# A helical minibinder against a Nioella DUF4087 protein

The site on this DUF4087 domain-containing protein from Nioella poses a mixed chemical problem. It consists mostly of loops, where prolines and methionines lie among charged side chains and exposed backbone groups. A binder has to cover the nonpolar surfaces while making up for the water it displaces from the polar ones.

Target sequence: MTRIMLIALVAALPGAAMAETRCGWFTNPTPANVFLDDADGGWTLSAQGRGGVPGFDDAWASEGSPQEWVMMSPAGYGYGCACVEGDFDPVGSQEVREVRRYWHRPLAACAEDPALEERDLVPMWEGE

Starting binder, 92 residues: MTEAELYDYLERIIEDLQRQYEEVAGKSEGGPAETARALAEVLKTIADTTAMLEKVRDDPELSERARAQIVQHIGDSIDWVQAQLAALRARQ

Structure prediction before any mutation:
Amino acid sequence: MTRIMLIALVAALPGAAMAETRCGWFTNPTPANVFLDDADGGWTLSAQGRGGVPGFDDAWASEGSPQEWVMMSPAGYGYGCACVEGDFDPVGSQEVREVRRYWHRPLAACAEDPALEERDLVPMWEGE
Amino acid sequence: MTEAELYDYLERIIEDLQRQYEEVAGKSEGGPAETARALAEVLKTIADTTAMLEKVRDDPELSERARAQIVQHIGDSIDWVQAQLAALRARQ
């Protein structure tokens, strides 16, 4: 009696990059420069000369314009409140490796959070 | 430095950026559409920065926090324009 032994090779796939959610002030002060300013500091989502981190441009375009935004300039730069789900560098480089999701929050969510920097909520310019 | 001295200083920087823009734009006339778009963005950002400075200078109802925030945005915009003009010069 001949036994045929089938060896099943189980390949371990690399795990997905760790994702976490961070919430704070979503700040776009100038063209191409975009940050998330949370309790741990500023995280770069987009930088002039480099562009958006992987996934950010698509996530931002998909979510669309915030309904609550503090205009700091006539061109519409300023800040709002948002959350970002993605792969944040754990060593405090303020680098984001990937954005998976982005969504708006009411300004009050950031303004009432004692871990965040206080910011003025009165727009300096009206929209349009 | 007083607030008035700071605003006068920022105004001189912005006026110098406008002159630098005009020099770069003049040398780039007839260039690629990509360069023309970049120059248009620089000009718009200078105008936007000027409007921010006029706001902090002229609006008596701005809170101290709002003034500090818009002064920071003015600084960020100045740095942005300087970097863009440097990049445009390097492509010549």
């Amino acid at each position: 009696m001949t036994r045929i032994m089938l060896i099943a090779l189980v390949a371990a796939l690399p795990g997905a990059a760790m994702a976490e959610t961070r919430c704070g002030w979503f700040t776009n002060p100038t063209p191409a420069n975009v940050f998330l300013d949370d309790a741990d500091g500023g995280w770069t989502l987009s930088a002039q000369g480099r562009g958006g981190v992987p996934g950010f441009d698509d996530a931002w375009a998909s979510e669309g314009s915030p309904q609550e935004w503090v205009m700091m300039s006539p061109a519409g730069y300023g800040y709002g409140c948002a959350c970002v789900e993605g792969d944040f560098d754990p060593v405090g480089s303020q680098e984001v490796r990937e954005v998976r999701r982005y969504w708006h929050r009411p300004l009050a969510a950031c303004a009432e959070d004692p871990a965040l920097e206080e910011r003025d909520l009165v727009p300096m310019w009206e929209g349009e | 430095m007083t607030e008035a001295e700071l605003y006068d200083y920022l105004e001189r920087i912005i006026e110098d950026l406008q002159r630098q823009y005009e020099e770069v734009a003049g040398k780039s006339e007839g260039g690629p559409a990509e360069t023309a778009r970049a120059l248009a963005e620089v000009l718009k950002t200078i105008a936007d920065t000027t409007a921010m400075l006029e706001k902090v200078r002229d609006d008596p109802e701005l809170s101290e926090r709002a003034r500090a925030q818009i002064v920071q945005h003015i600084g960020d915009s100045i740095d942005w324009v300087q970097a863009q003009l440097a990049a445009l010069r390097a492509r010549q």

All structures here are computed rather than measured, as is every effect reported for a substitution. The binder faces the target with helix 2, helix 3 and the loop between them. Each variant is made from, and compared with, the reference, meaning the best design so far.

## Contacts along helices 2 and 3

The first variant has valine in place of Gln84, a helix 3 residue that hydrogen-bonds to target Gln48. By the model, it is far less likely to bind. No reliable placement on the target emerges, possibly because valine's side chain cannot supply that hydrogen bond.

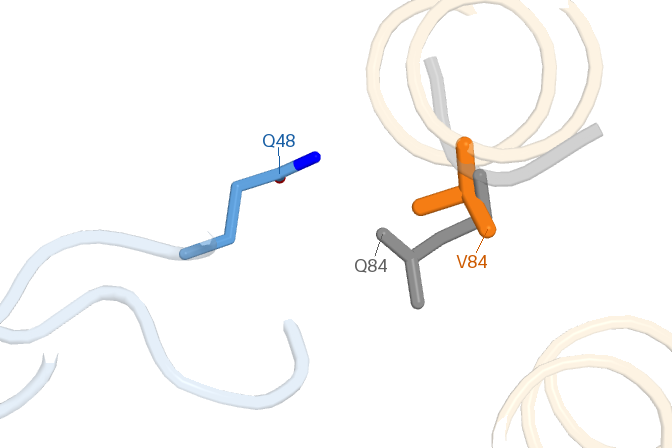
Valine (orange) in place of Gln84 (gray), with target Gln48 (blue). Dashes in these pictures mark polar contacts in a single prediction; the text follows the consensus of the predictions, so the two can differ.

On helix 2, glutamate goes in place of Lys55, which lies against target Met124 and Trp125 and hydrogen-bonds to the Met124 backbone. Binding becomes much less likely in the model, and the arrangement of the complex is uncertain. Glutamate reverses the charge and cannot donate to a backbone carbonyl, and either could be responsible.

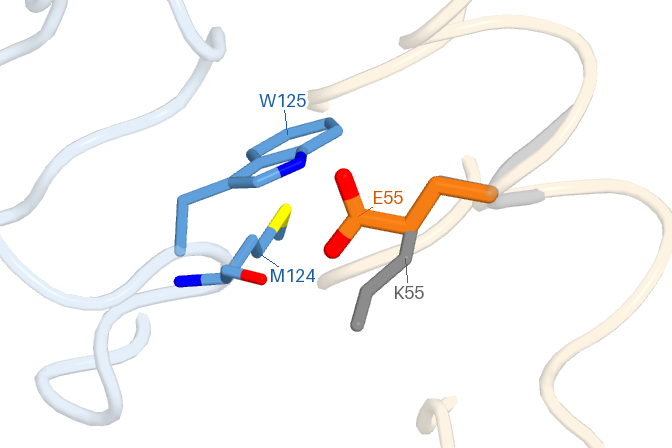
Glutamate in place of Lys55, overlaid on the reference pose, with target Met124 and Trp125.

Phenylalanine in place of Asp48 alters a helix 2 residue that hydrogen-bonds to target Ser73 and the Ala75 backbone, and also rests on Ala75. The model finds this variant far less likely to bind and cannot dock it with confidence. A bulky ring probably suits this loop poorly, leaving its polar groups without a partner.

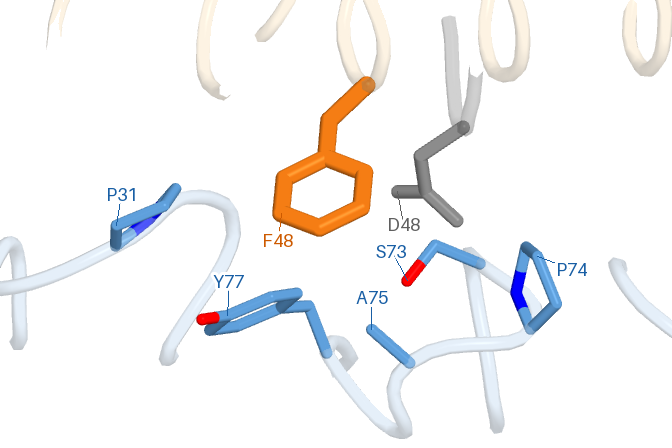
Phenylalanine in place of Asp48, near target Ser73, Pro74 and Ala75.

The next variant carries serine in place of His73, whose ring extends from helix 3 to target Pro29, Met72 and Gly78. The computed likelihood of binding falls steeply. No dependable complex results, and serine is presumably too small to span these residues.

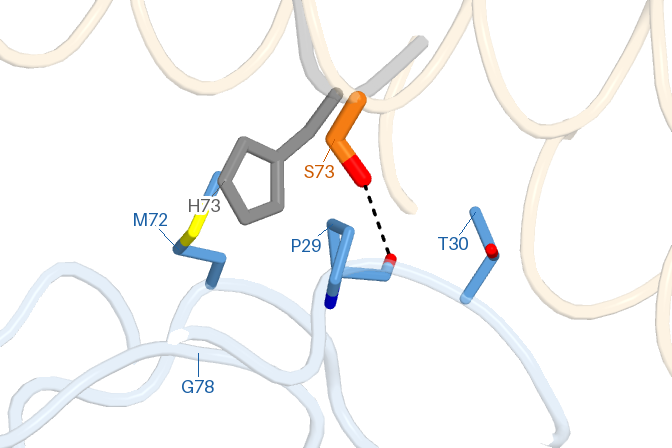
Serine in place of His73, with target Pro29, Met72 and Gly78.

With leucine in place of Met52, the substitution falls where helix 2 meets target Met72, Ser73 and Trp125. This design is much less likely to bind, by the model, and has no well-defined pose. Both side chains are hydrophobic, so methionine's flexible, unbranched shape may be what matters.

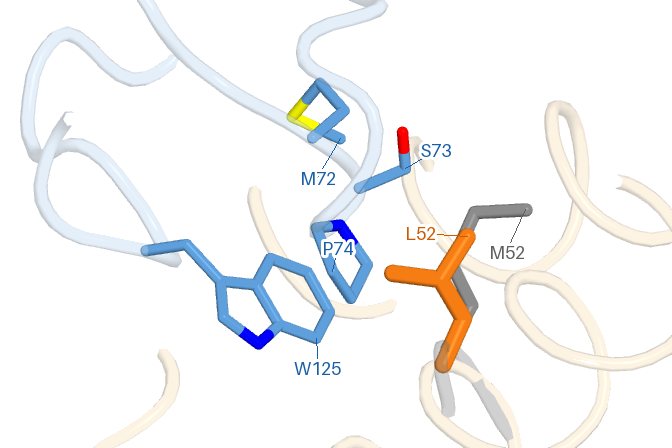
Leucine in place of Met52, overlaid on the reference pose, with target Met72, Ser73 and Trp125.

Early in helix 3, tyrosine stands in place of Arg65, which runs along target Glu118, Arg119 and Asp120 and forms a salt bridge with Glu118. The model rates binding far less likely and settles on no convincing complex. The two acidic target residues plausibly favor a positive charge, which tyrosine lacks.

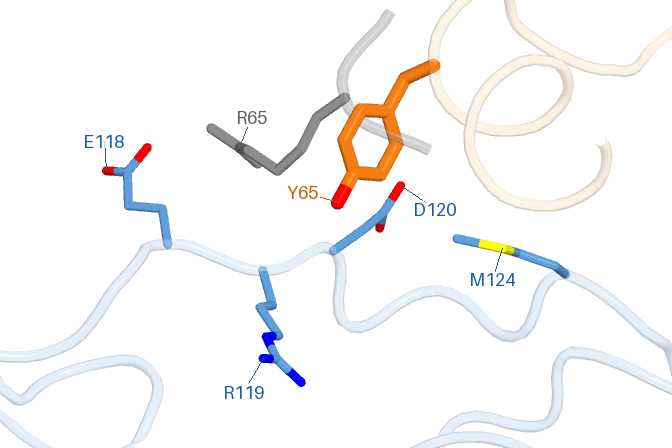
Tyrosine in place of Arg65, beside target Glu118, Arg119 and Asp120.

## Around the target's proline-bearing loops

Isoleucine in place of Ala51 enlarges a helix 2 side chain that touches target Pro74. The variant is less likely to bind, by the model. Ile51 still meets Pro74, and binder Asp48 now does too, but binder Met52, Leu62 and Ala66 lose their respective contacts with target Met72, Met124 and Asp120. The added bulk may prop the surfaces apart.

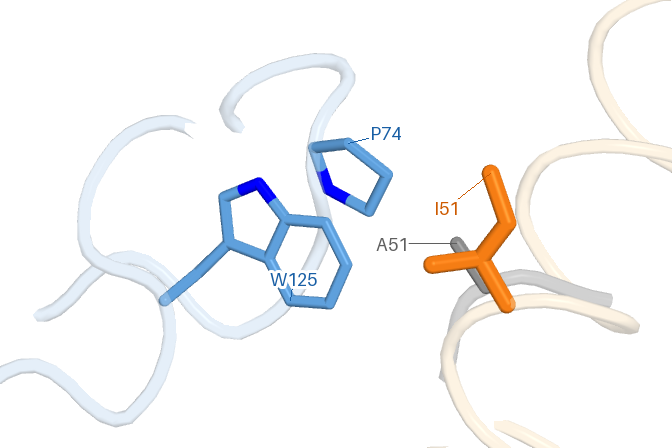
Isoleucine in place of Ala51, with target Pro74 and Trp125.

On helix 3, valine goes in place of Ser77, which only grazes target Pro29 and Thr30. Binding is predicted to be less likely. Val77 rests on Thr30, and binder His73 gains a hydrogen bond to the Pro29 backbone. However, binder Asp48, Leu62 and Ile70 no longer pack against target Ala75, Met124 and Met72, respectively, suggesting that the closer local fit disturbs the wider one.

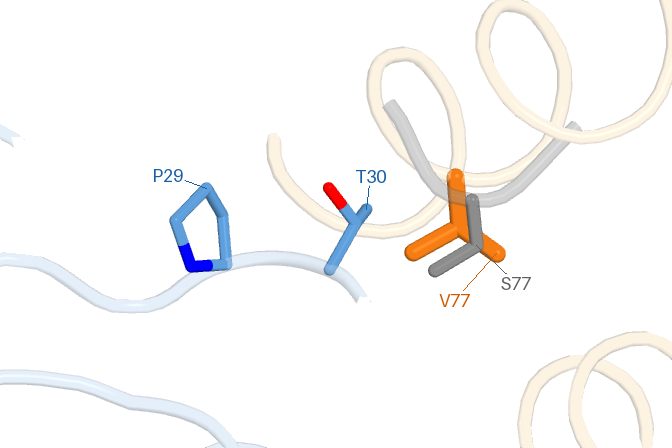
Valine in place of Ser77, next to target Pro29 and Thr30.

Another variant has methionine in place of Trp80, a helix 3 residue that covers target Thr30, Pro31 and Gln48 and hydrogen-bonds to the Pro31 backbone. By the model, it is far less likely to bind. Its position on the target is unresolved, perhaps because a flexible chain cannot stand in for a broad, flat ring.

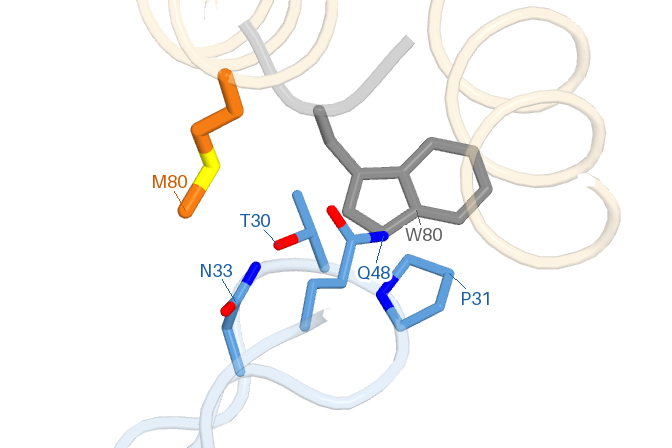
Methionine in place of Trp80, with target Thr30, Pro31 and Gln48.

Valine in place of His73 puts a branched hydrocarbon where the ring touches target Pro29, Met72 and Gly78. The modelled chance of binding drops. Val73 reaches only Met72, while binder Lys55 and Leu62 lose their packing against target Met124, and binder Ala66 against target Asp120. Like serine, valine seems too short, although it costs less.

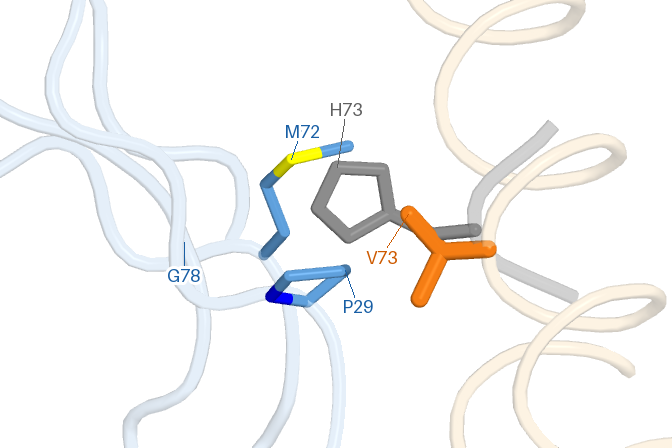
Valine in place of His73, facing target Pro29, Met72 and Gly78.

Tyrosine in place of Trp80 exchanges the ring that lies over target Thr30, Pro31 and Gln48 and bonds to the Pro31 backbone. This variant is more likely to bind, by the model, and replaces the starting design as the reference. Tyr80 covers the same residues, and a hydrogen bond from its own backbone to Gln48 appears as the bond to Pro31 goes. The smaller aromatic ring may sit more comfortably here.

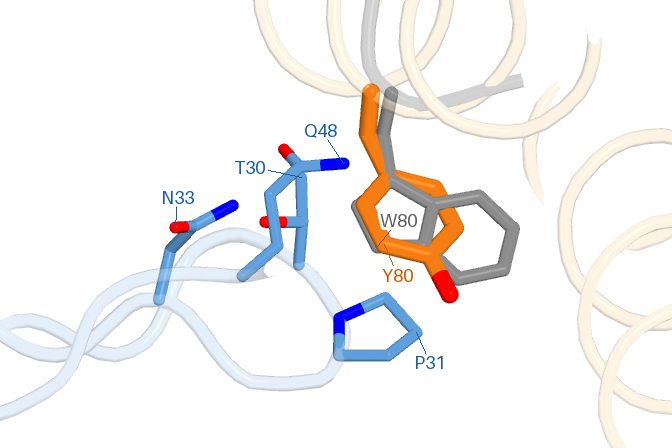
Tyrosine in place of Trp80, with target Thr30, Pro31 and Gln48.

With Tyr80 carried forward, glutamine goes in place of Met52, which in this reference leans on target Ser73. The model makes binding much less likely and offers no trustworthy pose. Glutamine has similar reach but a polar tip. Together with the leucine result, this suggests a need for both methionine's shape and its nonpolar character.

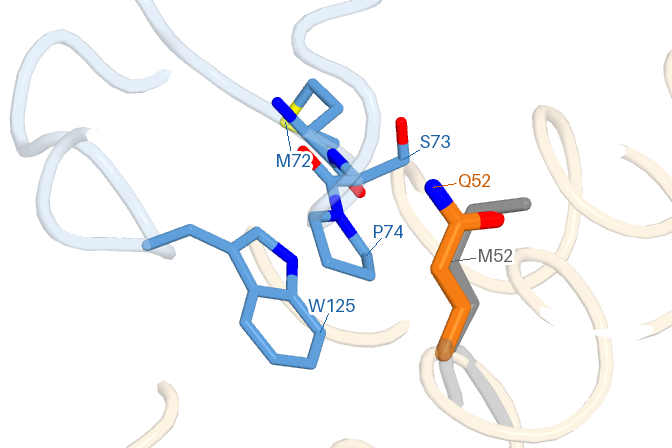
Glutamine in place of Met52, overlaid on the reference pose, with target Met72, Ser73 and Trp125.

Arginine in place of Tyr80 brings a charge to the contact with target Thr30, Pro31 and Gln48. The result is far less likely to bind, according to the model. The binder adopts a different pose, in which Arg80 has no consistent partner. As with methionine, the missing aromatic face is a likely cause.

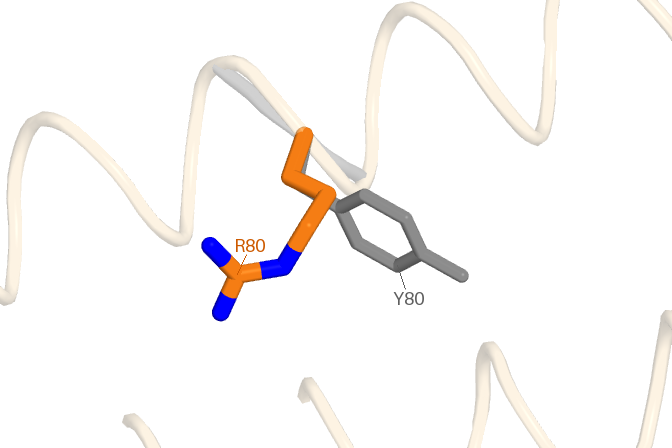
Arginine in place of Tyr80, with the earlier binder overlaid on the new pose and no target residue near enough to draw.

On helix 2, phenylalanine is put in place of Glu41, which in this reference touches target Pro31 and hydrogen-bonds to target Tyr77. The predicted likelihood of binding falls sharply. Phe41 makes no lasting contact with the target, so the substitution appears to give up a polar interaction for nothing in return.

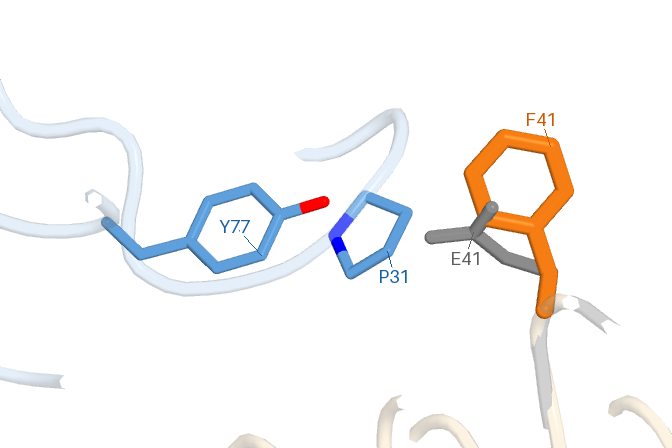
Phenylalanine in place of Glu41, with target Pro31 and Tyr77.

## The middle of helix 3

Tryptophan in place of Asp76 changes a residue that rests against target Pro29. By the model, this variant is far more likely to bind, and it becomes the reference. Trp76 has the same partner, so the contacts alone do not explain the gain. An indole may simply match proline's nonpolar ring better than a carboxylate, which is costly to take out of water.

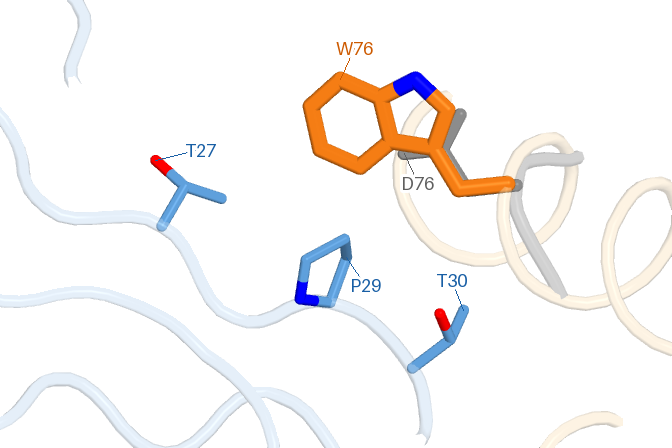
Tryptophan in place of Asp76, with target Thr27, Pro29 and Thr30.

In the design bearing Trp76 and Tyr80, valine goes in place of Gln69. The glutamine lies along target Arg119 and Asp120 and hydrogen-bonds to target Tyr79 and the Asp120 backbone. Binding is computed to be much less likely. Val69 touches target Met72 and Tyr79, but this nonpolar packing apparently cannot make up for the lost hydrogen bonds.

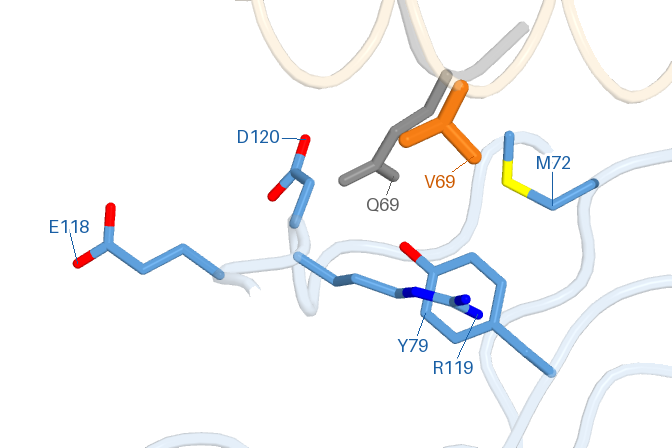
Valine in place of Gln69, among target Met72, Tyr79, Arg119 and Asp120.

Methionine in place of Trp76 presents a different hydrophobic side chain to target Pro29. The model judges the variant less likely to bind. Met76 keeps the proline contact, while binder Gln69 stops packing against target Asp120. Aspartate, methionine and tryptophan all reach Pro29, so tryptophan's advantage probably lies in its broad, rigid surface.

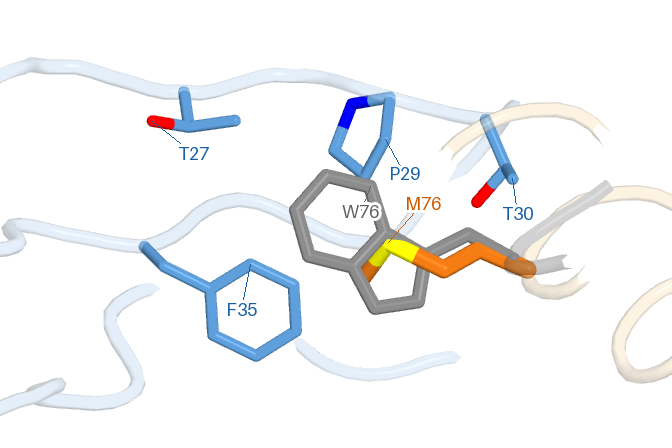
Methionine in place of Trp76, with target Thr27, Pro29, Thr30 and Phe35.

Next comes phenylalanine in place of His73, which still touches target Pro29, Met72 and Gly78. The design is more likely to bind, by the model, and is kept as the reference. Phe73 retains those partners and adds target Thr27 and Tyr79. A slightly larger, less polar ring seems to fill this space more completely.

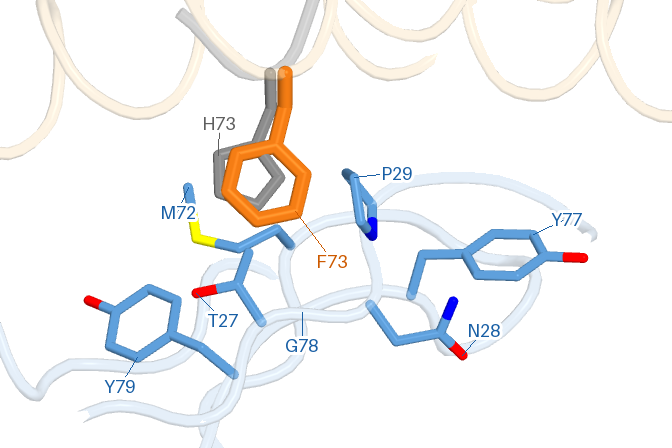
Phenylalanine in place of His73, among target Thr27, Pro29, Met72, Gly78 and Tyr79.

Valine in place of Phe73 keeps a nonpolar residue opposite target Thr27, Pro29, Met72, Gly78 and Tyr79. Binding becomes far less likely in the model. Val73 holds only Met72, and binder Met52, Leu62 and Ala66 part from target Met72, Met124 and Asp120, respectively. This again suggests that hydrophobicity is insufficient without the reach of a ring.

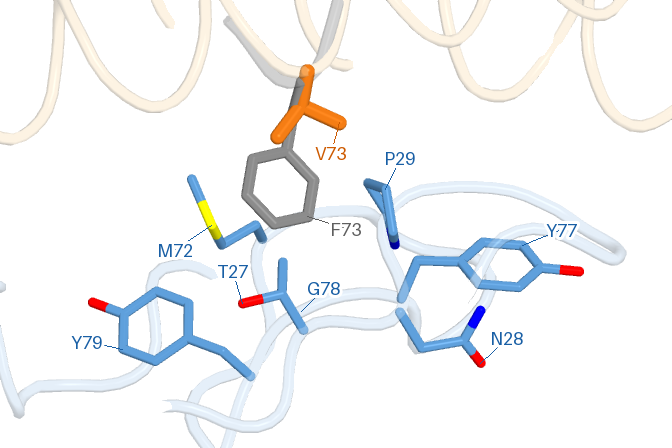
Valine in place of Phe73, with target Thr27, Pro29, Met72, Gly78 and Tyr79.

## The whole interface

The best design has phenylalanine in place of His73, tryptophan in place of Asp76 and tyrosine in place of Trp80. By the model, it is far more likely to bind than the starting design, and its interface is predicted with confidence.

Final sequence: MTEAELYDYLERIIEDLQRQYEEVAGKSEGGPAETARALAEVLKTIADTTAMLEKVRDDPELSERARAQIVQFIGWSIDYVQAQLAALRARQ

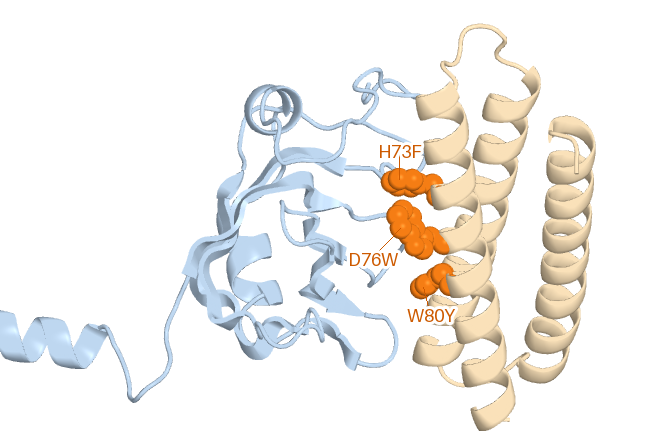
The final complex, with the target in pale blue, the binder in pale orange and the side chains that differ from the start as orange spheres.

The predictions favor a row of aromatic side chains on binder helix 3. Phe73 spans target Pro29, Met72 and their neighbors, Trp76 lies on target Thr27 and Pro29, and Tyr80 covers target Thr30, Pro31 and Gln48. On helix 2, they favor a flexible, nonpolar methionine at position 52.

Around this packing, the model prefers polar side chains matched to particular partners. Binder Asp48 bonds to target Ser73 and the Ala75 backbone, Lys55 to the target's Met124 backbone, Arg65 to target Glu118, and Gln69 to target Tyr79 and the Asp120 backbone. Binder Glu41 and Gln84 are also preferred to the hydrophobic replacements tried, although Gln84 has no steady contact in the final complex.

The predictions argue against trading these polar residues for hydrophobic ones, reversing the charge at binder position 55, adding branched bulk at 51 or 77, and putting short or flexible side chains at 73, 76 or 80.